Substitutions in a minibinder against a mycobacterial YbjN domain protein

The binder covers one face of a beta sheet, along with the neighboring loops, on a YbjN domain-containing protein from Mycobacterium parmense. It is a helical minibinder of 86 residues that meets this surface mainly through its first two helices.

Target sequence: MCAGLIERYMSTCGLRYVRGEHEGEYFGVASVRARRLHVHLELSASFGDVLIMHVTPACTFPVADRARLARFADAWNRQDHHVTAIVHDCSDARRIGICARRSGWIRDDLSLEEFASAADSTVADAIDLFAELISIIEIPSAAHPLLRDAG

Starting binder: SREDHDAYIDFLQIALQLLRMANLTQSQRMRFVMRALDQAQIYANKVGKGGELDKIEDKIIASIKSGDLAGIIDELQAYIDELKAQ

Structure prediction before any mutation:
């Protein structure tokens, strides 16, 4: 039911995706204004129909930036934003990442249009997060791949 | 076609992010990455790059088995960047 809605959303929006561990988990790529963002969608059945969505930029950062990223994420998360900034480890221990996370309940009667609106909003808010991050890290902008994939 | 080229890049991007994730078991990483690479192969063949993918795929599989992923992550990122420039 809810997994079918996620698949319809991804197919309708032209996202390429693969399934994860179970029917309600997907790994995909969203192209928004020529930016490729990794999207992880997971439907948690543990507490009802909760959708967890992570939007990840195409790049990682040197682990030396951890304190700077953490301060940025803390500042972002103190504001009233719809996505939470999450600093996370990478499989390469010399790198660190940051993503945007949103979770929420999915009603049994949620329409595709309502779902798509929430999911598209999450991606848009993630883009705002990453744009602000660039402005803080950046001042020589030549090495900011968060926005380079925009074309 | 351009659409096939973009799909190829998209599935490689998925594989790359799956290689980067810290919280996957070796078994999960192999299964999820191979799902992305199986899709990438369809589009690689359509755009005449199946041989390039075959070589990278062998390295990806070896890296997942060894648990040393940093080198293949860098190599795959560079290959994706080359594809985006075409």

All structures and effects here come from comparing computed models of the complex, and none has been measured. Each mutant is made from the parent, meaning the best design so far, and is judged against it.

1. Introduced together, D6N and Q13H give a better predicted affinity. In helix 1 of the binder, Asn6 gives up the salt bridge that Asp6 makes with target Arg36. Gln13 only grazes the target, whereas His13 lies against Arg36 and hydrogen bonds to target His38 and Asp149. The histidine looks like the source of the gain, but neither substitution is tested alone. Both carry forward into the new parent.

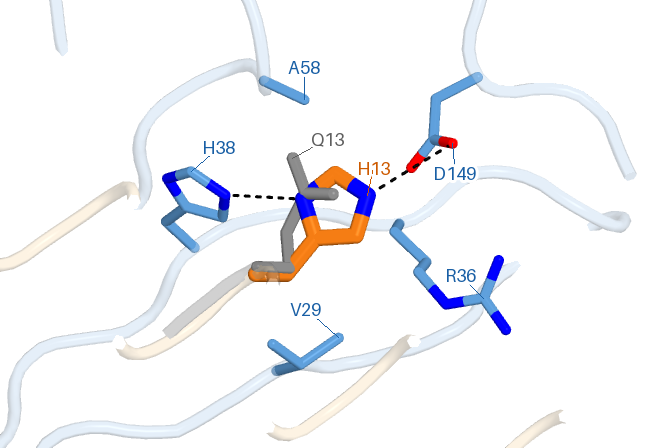
Q13H, with the old side chain in gray, the new one in orange, and target residues including Arg36, His38 and Asp149 in blue. These views use one predicted model apiece and draw its polar contacts as dashes; the discussion ignores those that don't recur across predictions.

2. The modeled complex suggests that F32Y greatly loosens binding. Phe32, in binder helix 2, rests against target Gly20, Glu21 and Phe27. Tyrosine keeps those neighbors and adds a hydrogen bond to the Glu21 backbone, so the contacts do not explain the loss. The parent keeps Phe32.

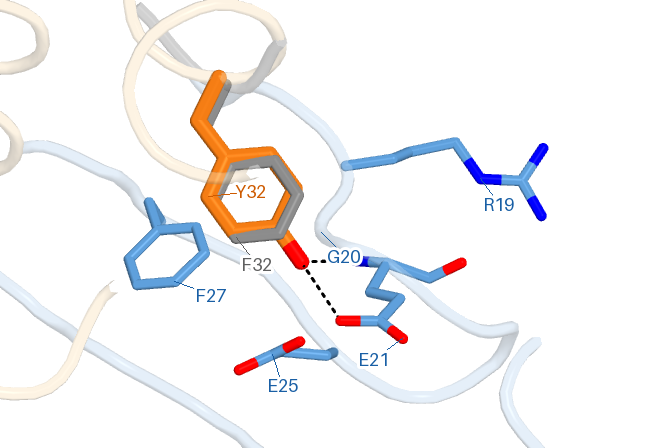
F32Y beside target Gly20, Glu21 and Phe27.

3. If R20L were made, binding would probably be about the same. At the end of binder helix 1, leucine loses the arginine's hydrogen bond to the backbone of target Ala58. It still touches target Thr60, and its main chain still hydrogen bonds to target Ser91. Those surviving contacts, which need no positive charge, seem to be enough. With nothing gained, Arg20 stays.

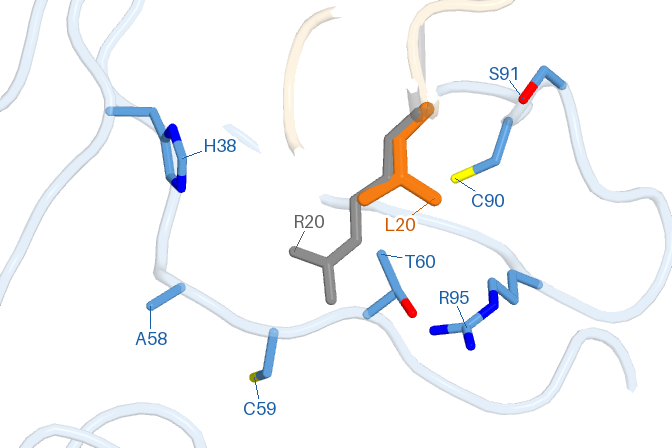
R20L with target Ala58, Thr60, Cys90 and Ser91.

4. Mutant R31N has sharply diminished predicted binding. Arg31 reaches from binder helix 2 to form a salt bridge with Glu21 in a target loop. Asparagine is shorter and neutral, and it finds no lasting partner on the target. The lost charge pair is the likely cause, and the substitution is dropped.

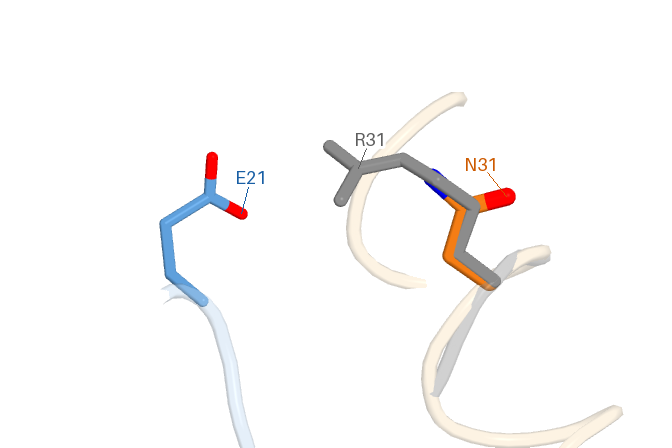
R31N and target Glu21.

5. Introduced together, I14L and I73K severely compromise the predicted affinity. Binder Ile14 sits over the sheet, among target Tyr17, Phe27, Gly28 and Val29. Leucine keeps these and also reaches target Val18, but binder Phe11 loses its own contact with that valine. In helix 4, Lys73 gains a hydrogen bond to target Ser91, while binder Arg20 and Ala70 lose contact with target Thr60 and Asp92, respectively. Either substitution could be disturbing the fit, and neither is kept.

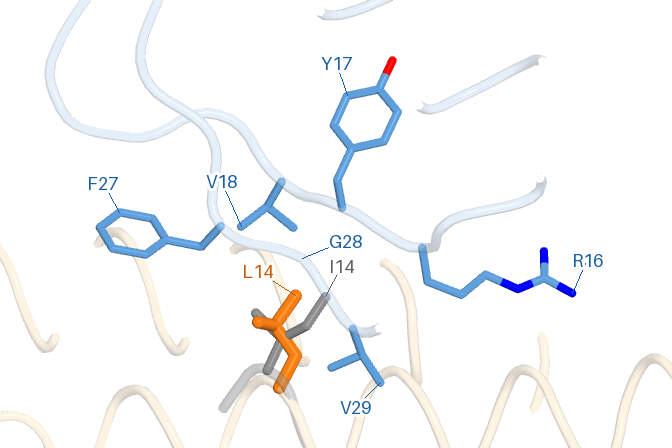
I14L among target Tyr17, Val18, Phe27, Gly28 and Val29.

6. Modeling suggests that E3Y with F11Q greatly loosens binding. In the parent's first helix, Glu3 only brushes target Arg16, while Phe11 covers Arg16 and target Val18. The mutant has no reliable docked arrangement, so its contacts cannot be read. Trading that aromatic surface for a polar amide is a plausible cause, though the effect of Tyr3 cannot be separated out. The parent stands.

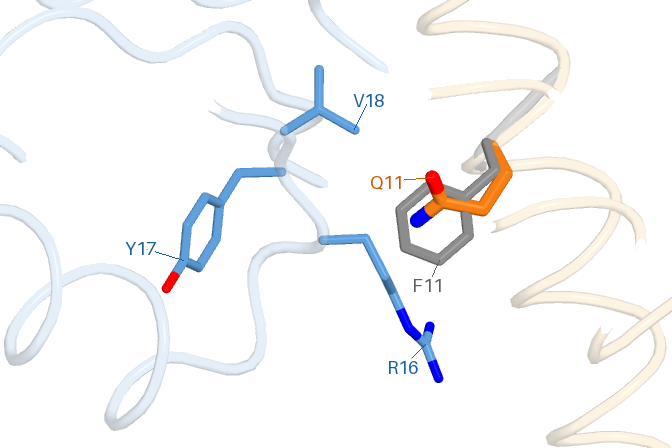
F11Q laid onto the parent's pose, with target Arg16, Tyr17 and Val18.

7. If A7L and D10N were made, binding would probably be badly compromised. In the parent, binder Ala7 lies against target Arg16, and binder Asp10 forms salt bridges with target Arg16 and Arg36. Again the model cannot place the mutant with confidence. Leucine may crowd Arg16, asparagine removes the charge that complements the arginines, and either could be responsible. Both are discarded.

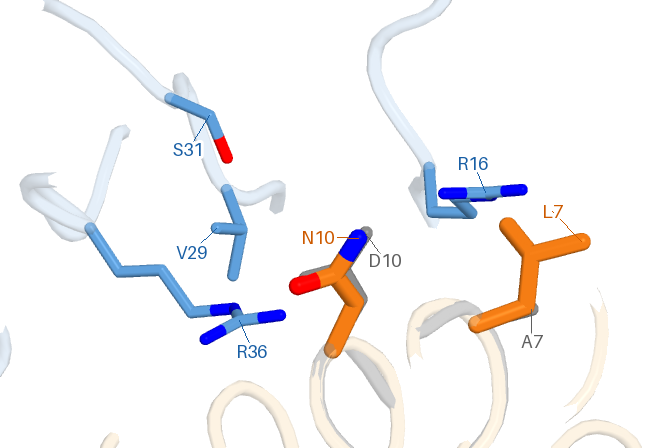
D10N and A7L laid onto the parent's pose, with target Arg16, Val29, Ser31 and Arg36.

8. Mutant R31S shows a large drop in predicted binding. Like asparagine at this binder position, serine loses the salt bridge to target Glu21 and makes no consistent contact in its place. Since both short, neutral replacements fare alike, the site probably needs arginine's reach and charge. Arg31 remains.

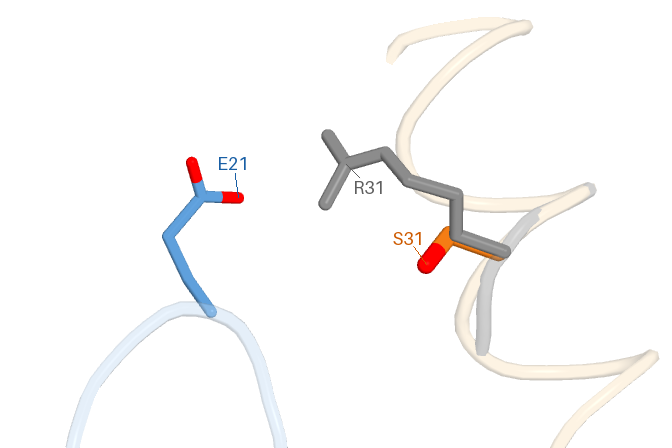
R31S and target Glu21.

9. Introduced as a pair, F11V and Q77E give a much poorer predicted affinity. Binder Val11 still touches target Arg16 but no longer reaches Val18, and binder Ile14 shifts toward those residues and away from target Val29. In helix 4, Glu77 loses the glutamine's faint contact with target Ala58. Losing the phenyl ring is the more obvious suspect, as it is with F11Q, but both mutants carry a second substitution. The parent is unchanged.

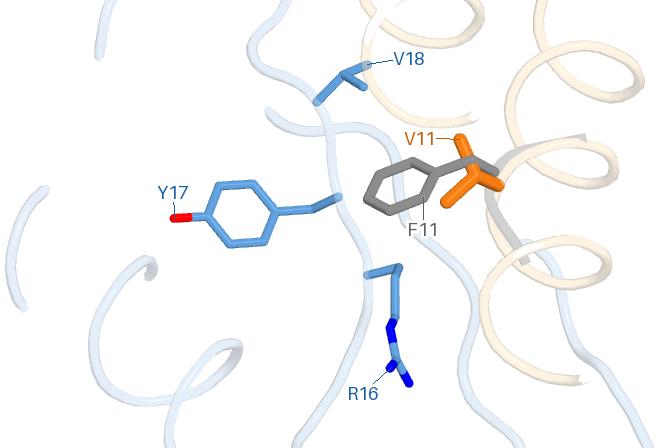
F11V with target Arg16, Tyr17 and Val18.

10. The modeled complex suggests that R35E loosens binding. Arg35, in binder helix 2, lies along target Val18 and hydrogen bonds to the backbone of target Arg19 and Gly20. Glutamate keeps the Val18 contact but cannot donate hydrogen bonds to backbone carbonyls, which probably accounts for the loss. A salt bridge between binder Lys84 and target Asp149 also disappears. Arg35 is retained.

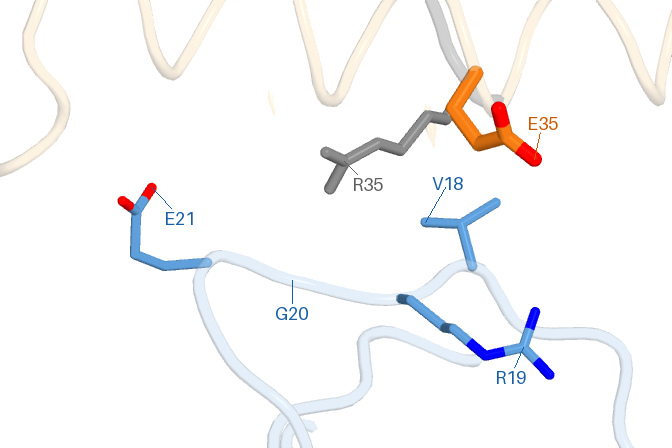
R35E with target Val18, Arg19, Gly20 and Glu21.

11. If I14M and R20F were made, binding would probably be far weaker. Binder Met14, like leucine before it, keeps the isoleucine's contacts and adds target Val18. Binder Phe20 touches target Thr60 and Cys90, but loses the hydrogen bond to Ala58 and part of the bonding to Ser91. Since R20L also gives up the Ala58 bond without a predicted cost, the ring's bulk or the altered shape at position 14 is a likelier cause. Neither substitution goes forward.

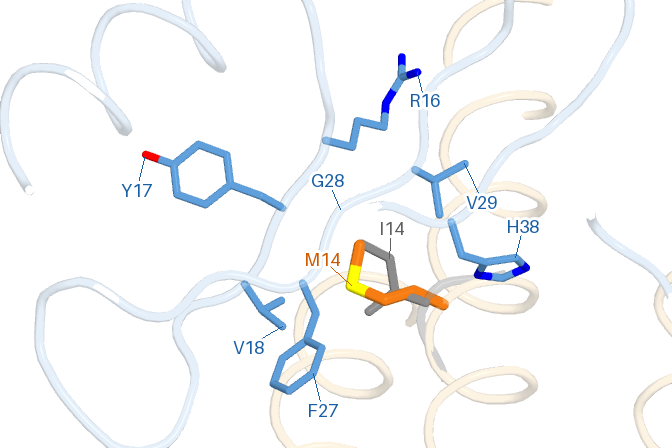
I14M among target Tyr17, Val18, Phe27, Gly28 and Val29.

12. Mutant Q17Y has enhanced predicted binding. In binder helix 1, Gln17 touches target Phe27 and His38 and hydrogen bonds to the backbone of target Val39. Tyrosine gives up that bond but extends across to target His40, so its ring lies among aromatic side chains, which probably suits this patch better than an amide does. Elsewhere, binder Asp10 regains a contact with target Val29, and binder Gln28 a hydrogen bond to target Glu21, both present in the starting design. Q17Y joins D6N and Q13H in the new parent.

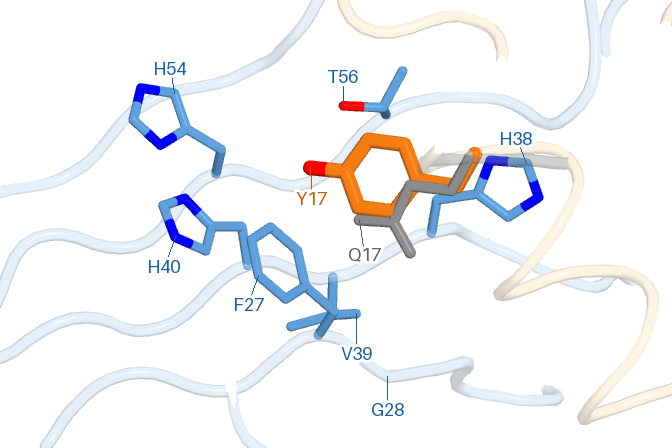
Q17Y with target Phe27, His38, Val39 and His40.

13. Introduced into the binder, A22G lowers the predicted affinity. Ala22 sits in the loop after helix 1, tucked against target Asp89 and Cys90. Glycine hardly reaches them, and it may also make the loop more flexible. Even a methyl group appears to be useful here, so Ala22 stays.

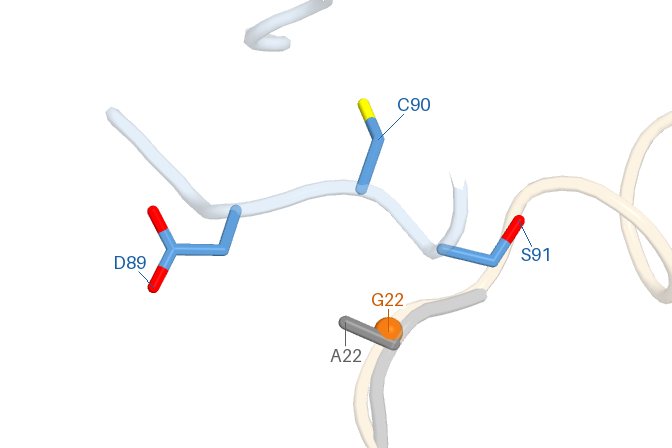
A22G beside target Asp89, Cys90 and Ser91.

14. Modeling suggests that I9Q with Q77W leaves binding essentially unchanged. Binder Gln9 stays against target Arg36, as isoleucine does, and adds a hydrogen bond to it. In helix 4, Trp77 makes fuller contact with target Ala58 than glutamine does, while binder His13 loses its backbone hydrogen bond to target His38. The substitutions may each be neutral or may offset one another. The parent stays as it is.

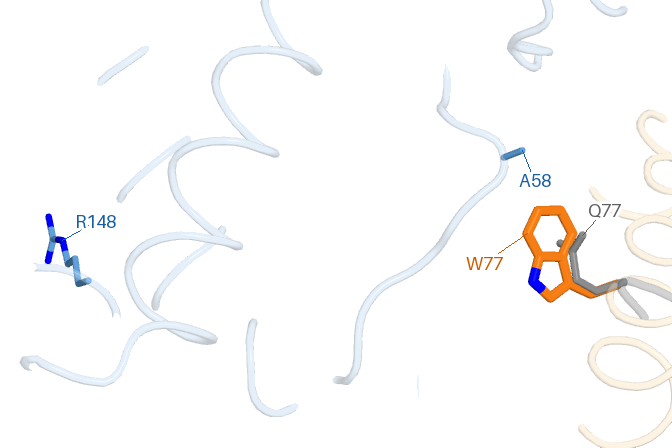
Q77W with target Ala58 and Arg148.

15. If I9W were made, binding would probably be compromised. The tryptophan in binder helix 1 keeps the contact with target Arg36 and spreads onto Ala150 and Gly151 at the target's C-terminus. The added contacts do not explain the decline, although a chain end may be too mobile to offer a large ring much support. Ile9 is kept.

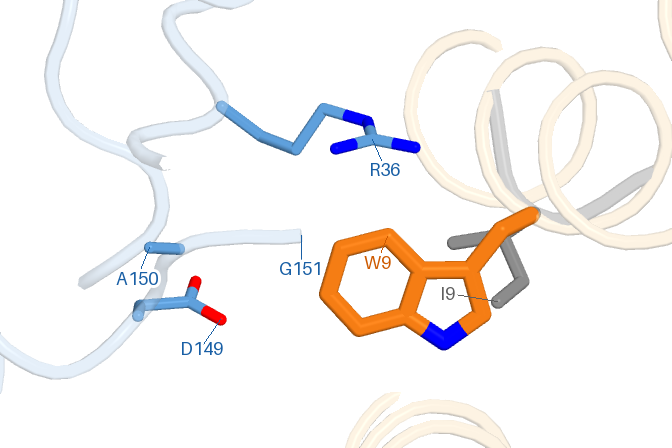
W9 from the I9W substitution, with target Arg36, Asp149, Ala150 and Gly151.

16. Mutant H13E has greatly diminished predicted binding. Binder Glu13 still lies against target Arg36 and hydrogen bonds to target His38, but the histidine's additional backbone bond to His38 is gone, as is the bond from binder Gln28 to target Glu21. Despite the nearby arginine, no salt bridge forms. The site may prefer a ring, or the new charge may sit poorly near target Asp149. His13 remains.

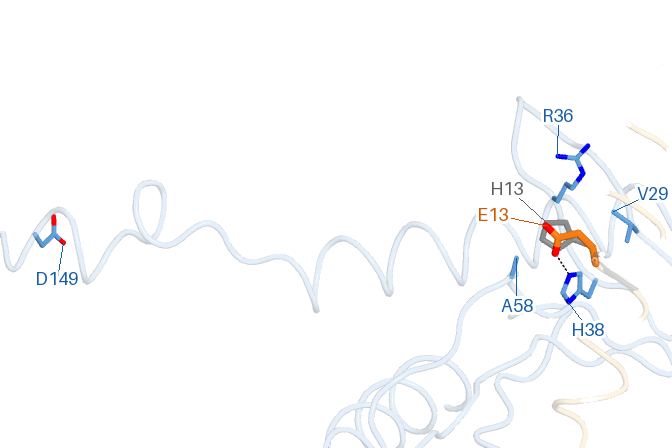
H13E with target Arg36, His38 and Asp149.

17. Introduced together, Q28L and R35I give a far lower predicted affinity. In binder helix 2, Leu28 touches target Glu21 but cannot hydrogen bond to it as glutamine does. Ile35 keeps the contact with target Val18 and, like Glu35, loses the bonds to the backbone of target Arg19 and Gly20. Binder Arg31 also loses its salt bridge to Glu21. Stripping the polar contacts from this region probably explains the drop, though the share of each substitution is unknown. Both are dropped.

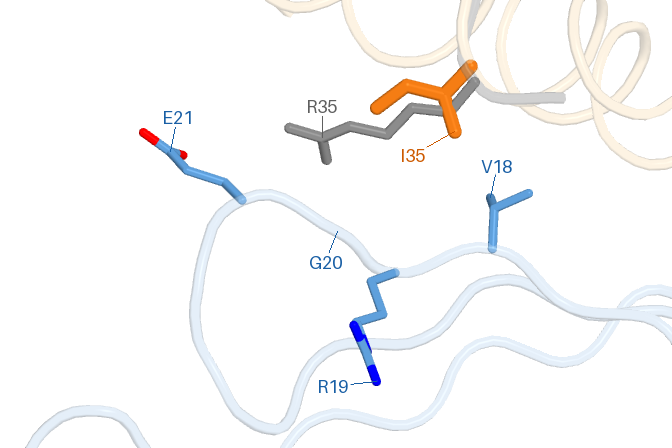
R35I with target Val18, Arg19, Gly20 and Glu21.

18. The modeled complex suggests that D10E weakens binding. Binder Asp10 forms salt bridges with both target Arg16 and Arg36. The longer glutamate keeps the bridge to Arg16 and gains a hydrogen bond to target Ser31, but now only touches Arg36. The charge is the same, so aspartate's shorter length seems to position it better between the arginines. Asp10 stays.

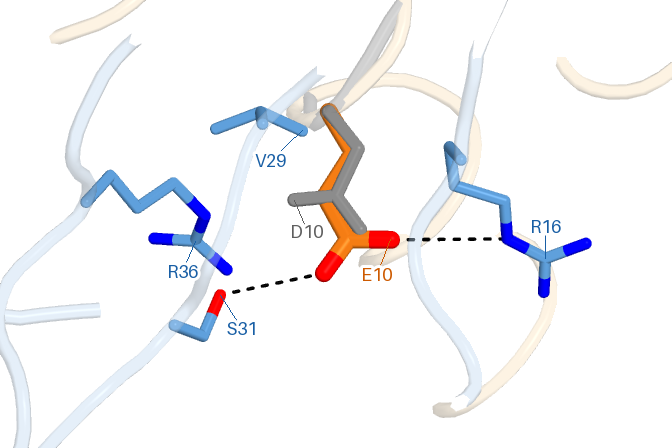
D10E with target Arg16, Val29, Ser31 and Arg36.

19. If D10Q and A22M were made, binding would probably be greatly compromised. Binder Gln10 hydrogen bonds to target Arg16 but forms no salt bridges and loses contact with target Val29 and Arg36. Binder Met22 meets the same target residues as alanine, Asp89 and Cys90. In addition, binder His13 loses a hydrogen bond to target His38, and binder Tyr17 comes away from target His40. The missing charge fits the other results at position 10, but methionine may contribute too. Neither is kept.

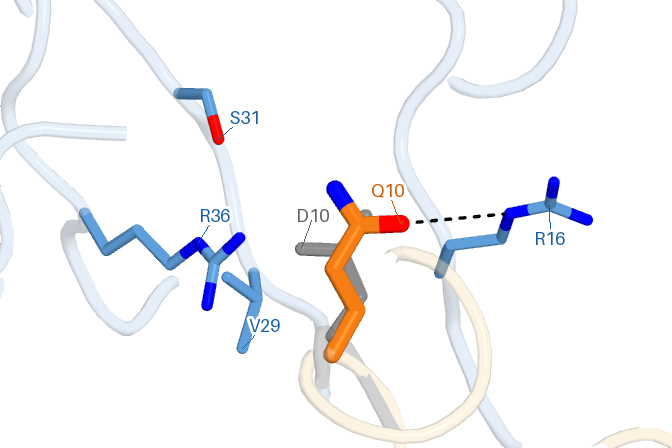
D10Q with target Arg16, Val29, Ser31 and Arg36.

The best design overall carries D6N, Q13H and Q17Y. It is predicted to bind better than the starting binder, and its interface is modeled with confidence.

Final binder: SREDHNAYIDFLHIALYLLRMANLTQSQRMRFVMRALDQAQIYANKVGKGGELDKIEDKIIASIKSGDLAGIIDELQAYIDELKAQ

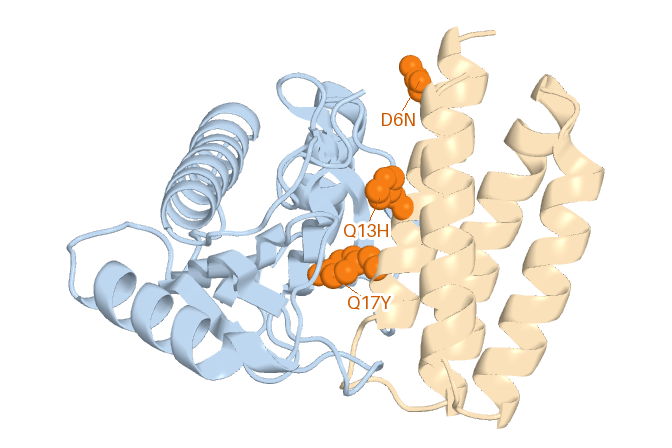
The whole final complex, with the target in pale blue, the binder in pale orange and the side chains that differ from the start as orange spheres.

For this target, the predictions favor a first helix that lays ring and hydrophobic side chains across the sheet. Binder Tyr17 suits the patch formed by target Phe27, His38 and His40, and binder His13 suits the site beside target Arg36 and His38. Binder Phe11 over target Arg16 and Val18, and Ile14 over target Phe27 to Val29, also look worth keeping, although they are only ever replaced alongside another substitution.

Around that core, the models favor polar side chains of the right charge and length: binder Asp10 between target Arg16 and Arg36, binder Arg31 against target Glu21, and binder Arg35 donating hydrogen bonds to the backbone of target Arg19 and Gly20. They also prefer phenylalanine to tyrosine at binder position 32, and alanine to glycine at position 22. Position 20 accepts leucine as well as arginine, with its main chain still bonded to target Ser91.

The predictions argue against lengthening or neutralizing binder Asp10, putting a short neutral residue at position 31, placing glutamate at 13 or 35, and adding tryptophan at 9. An extra contact alone is a poor guide on this surface, since several mutants gain one and are still predicted to bind less well.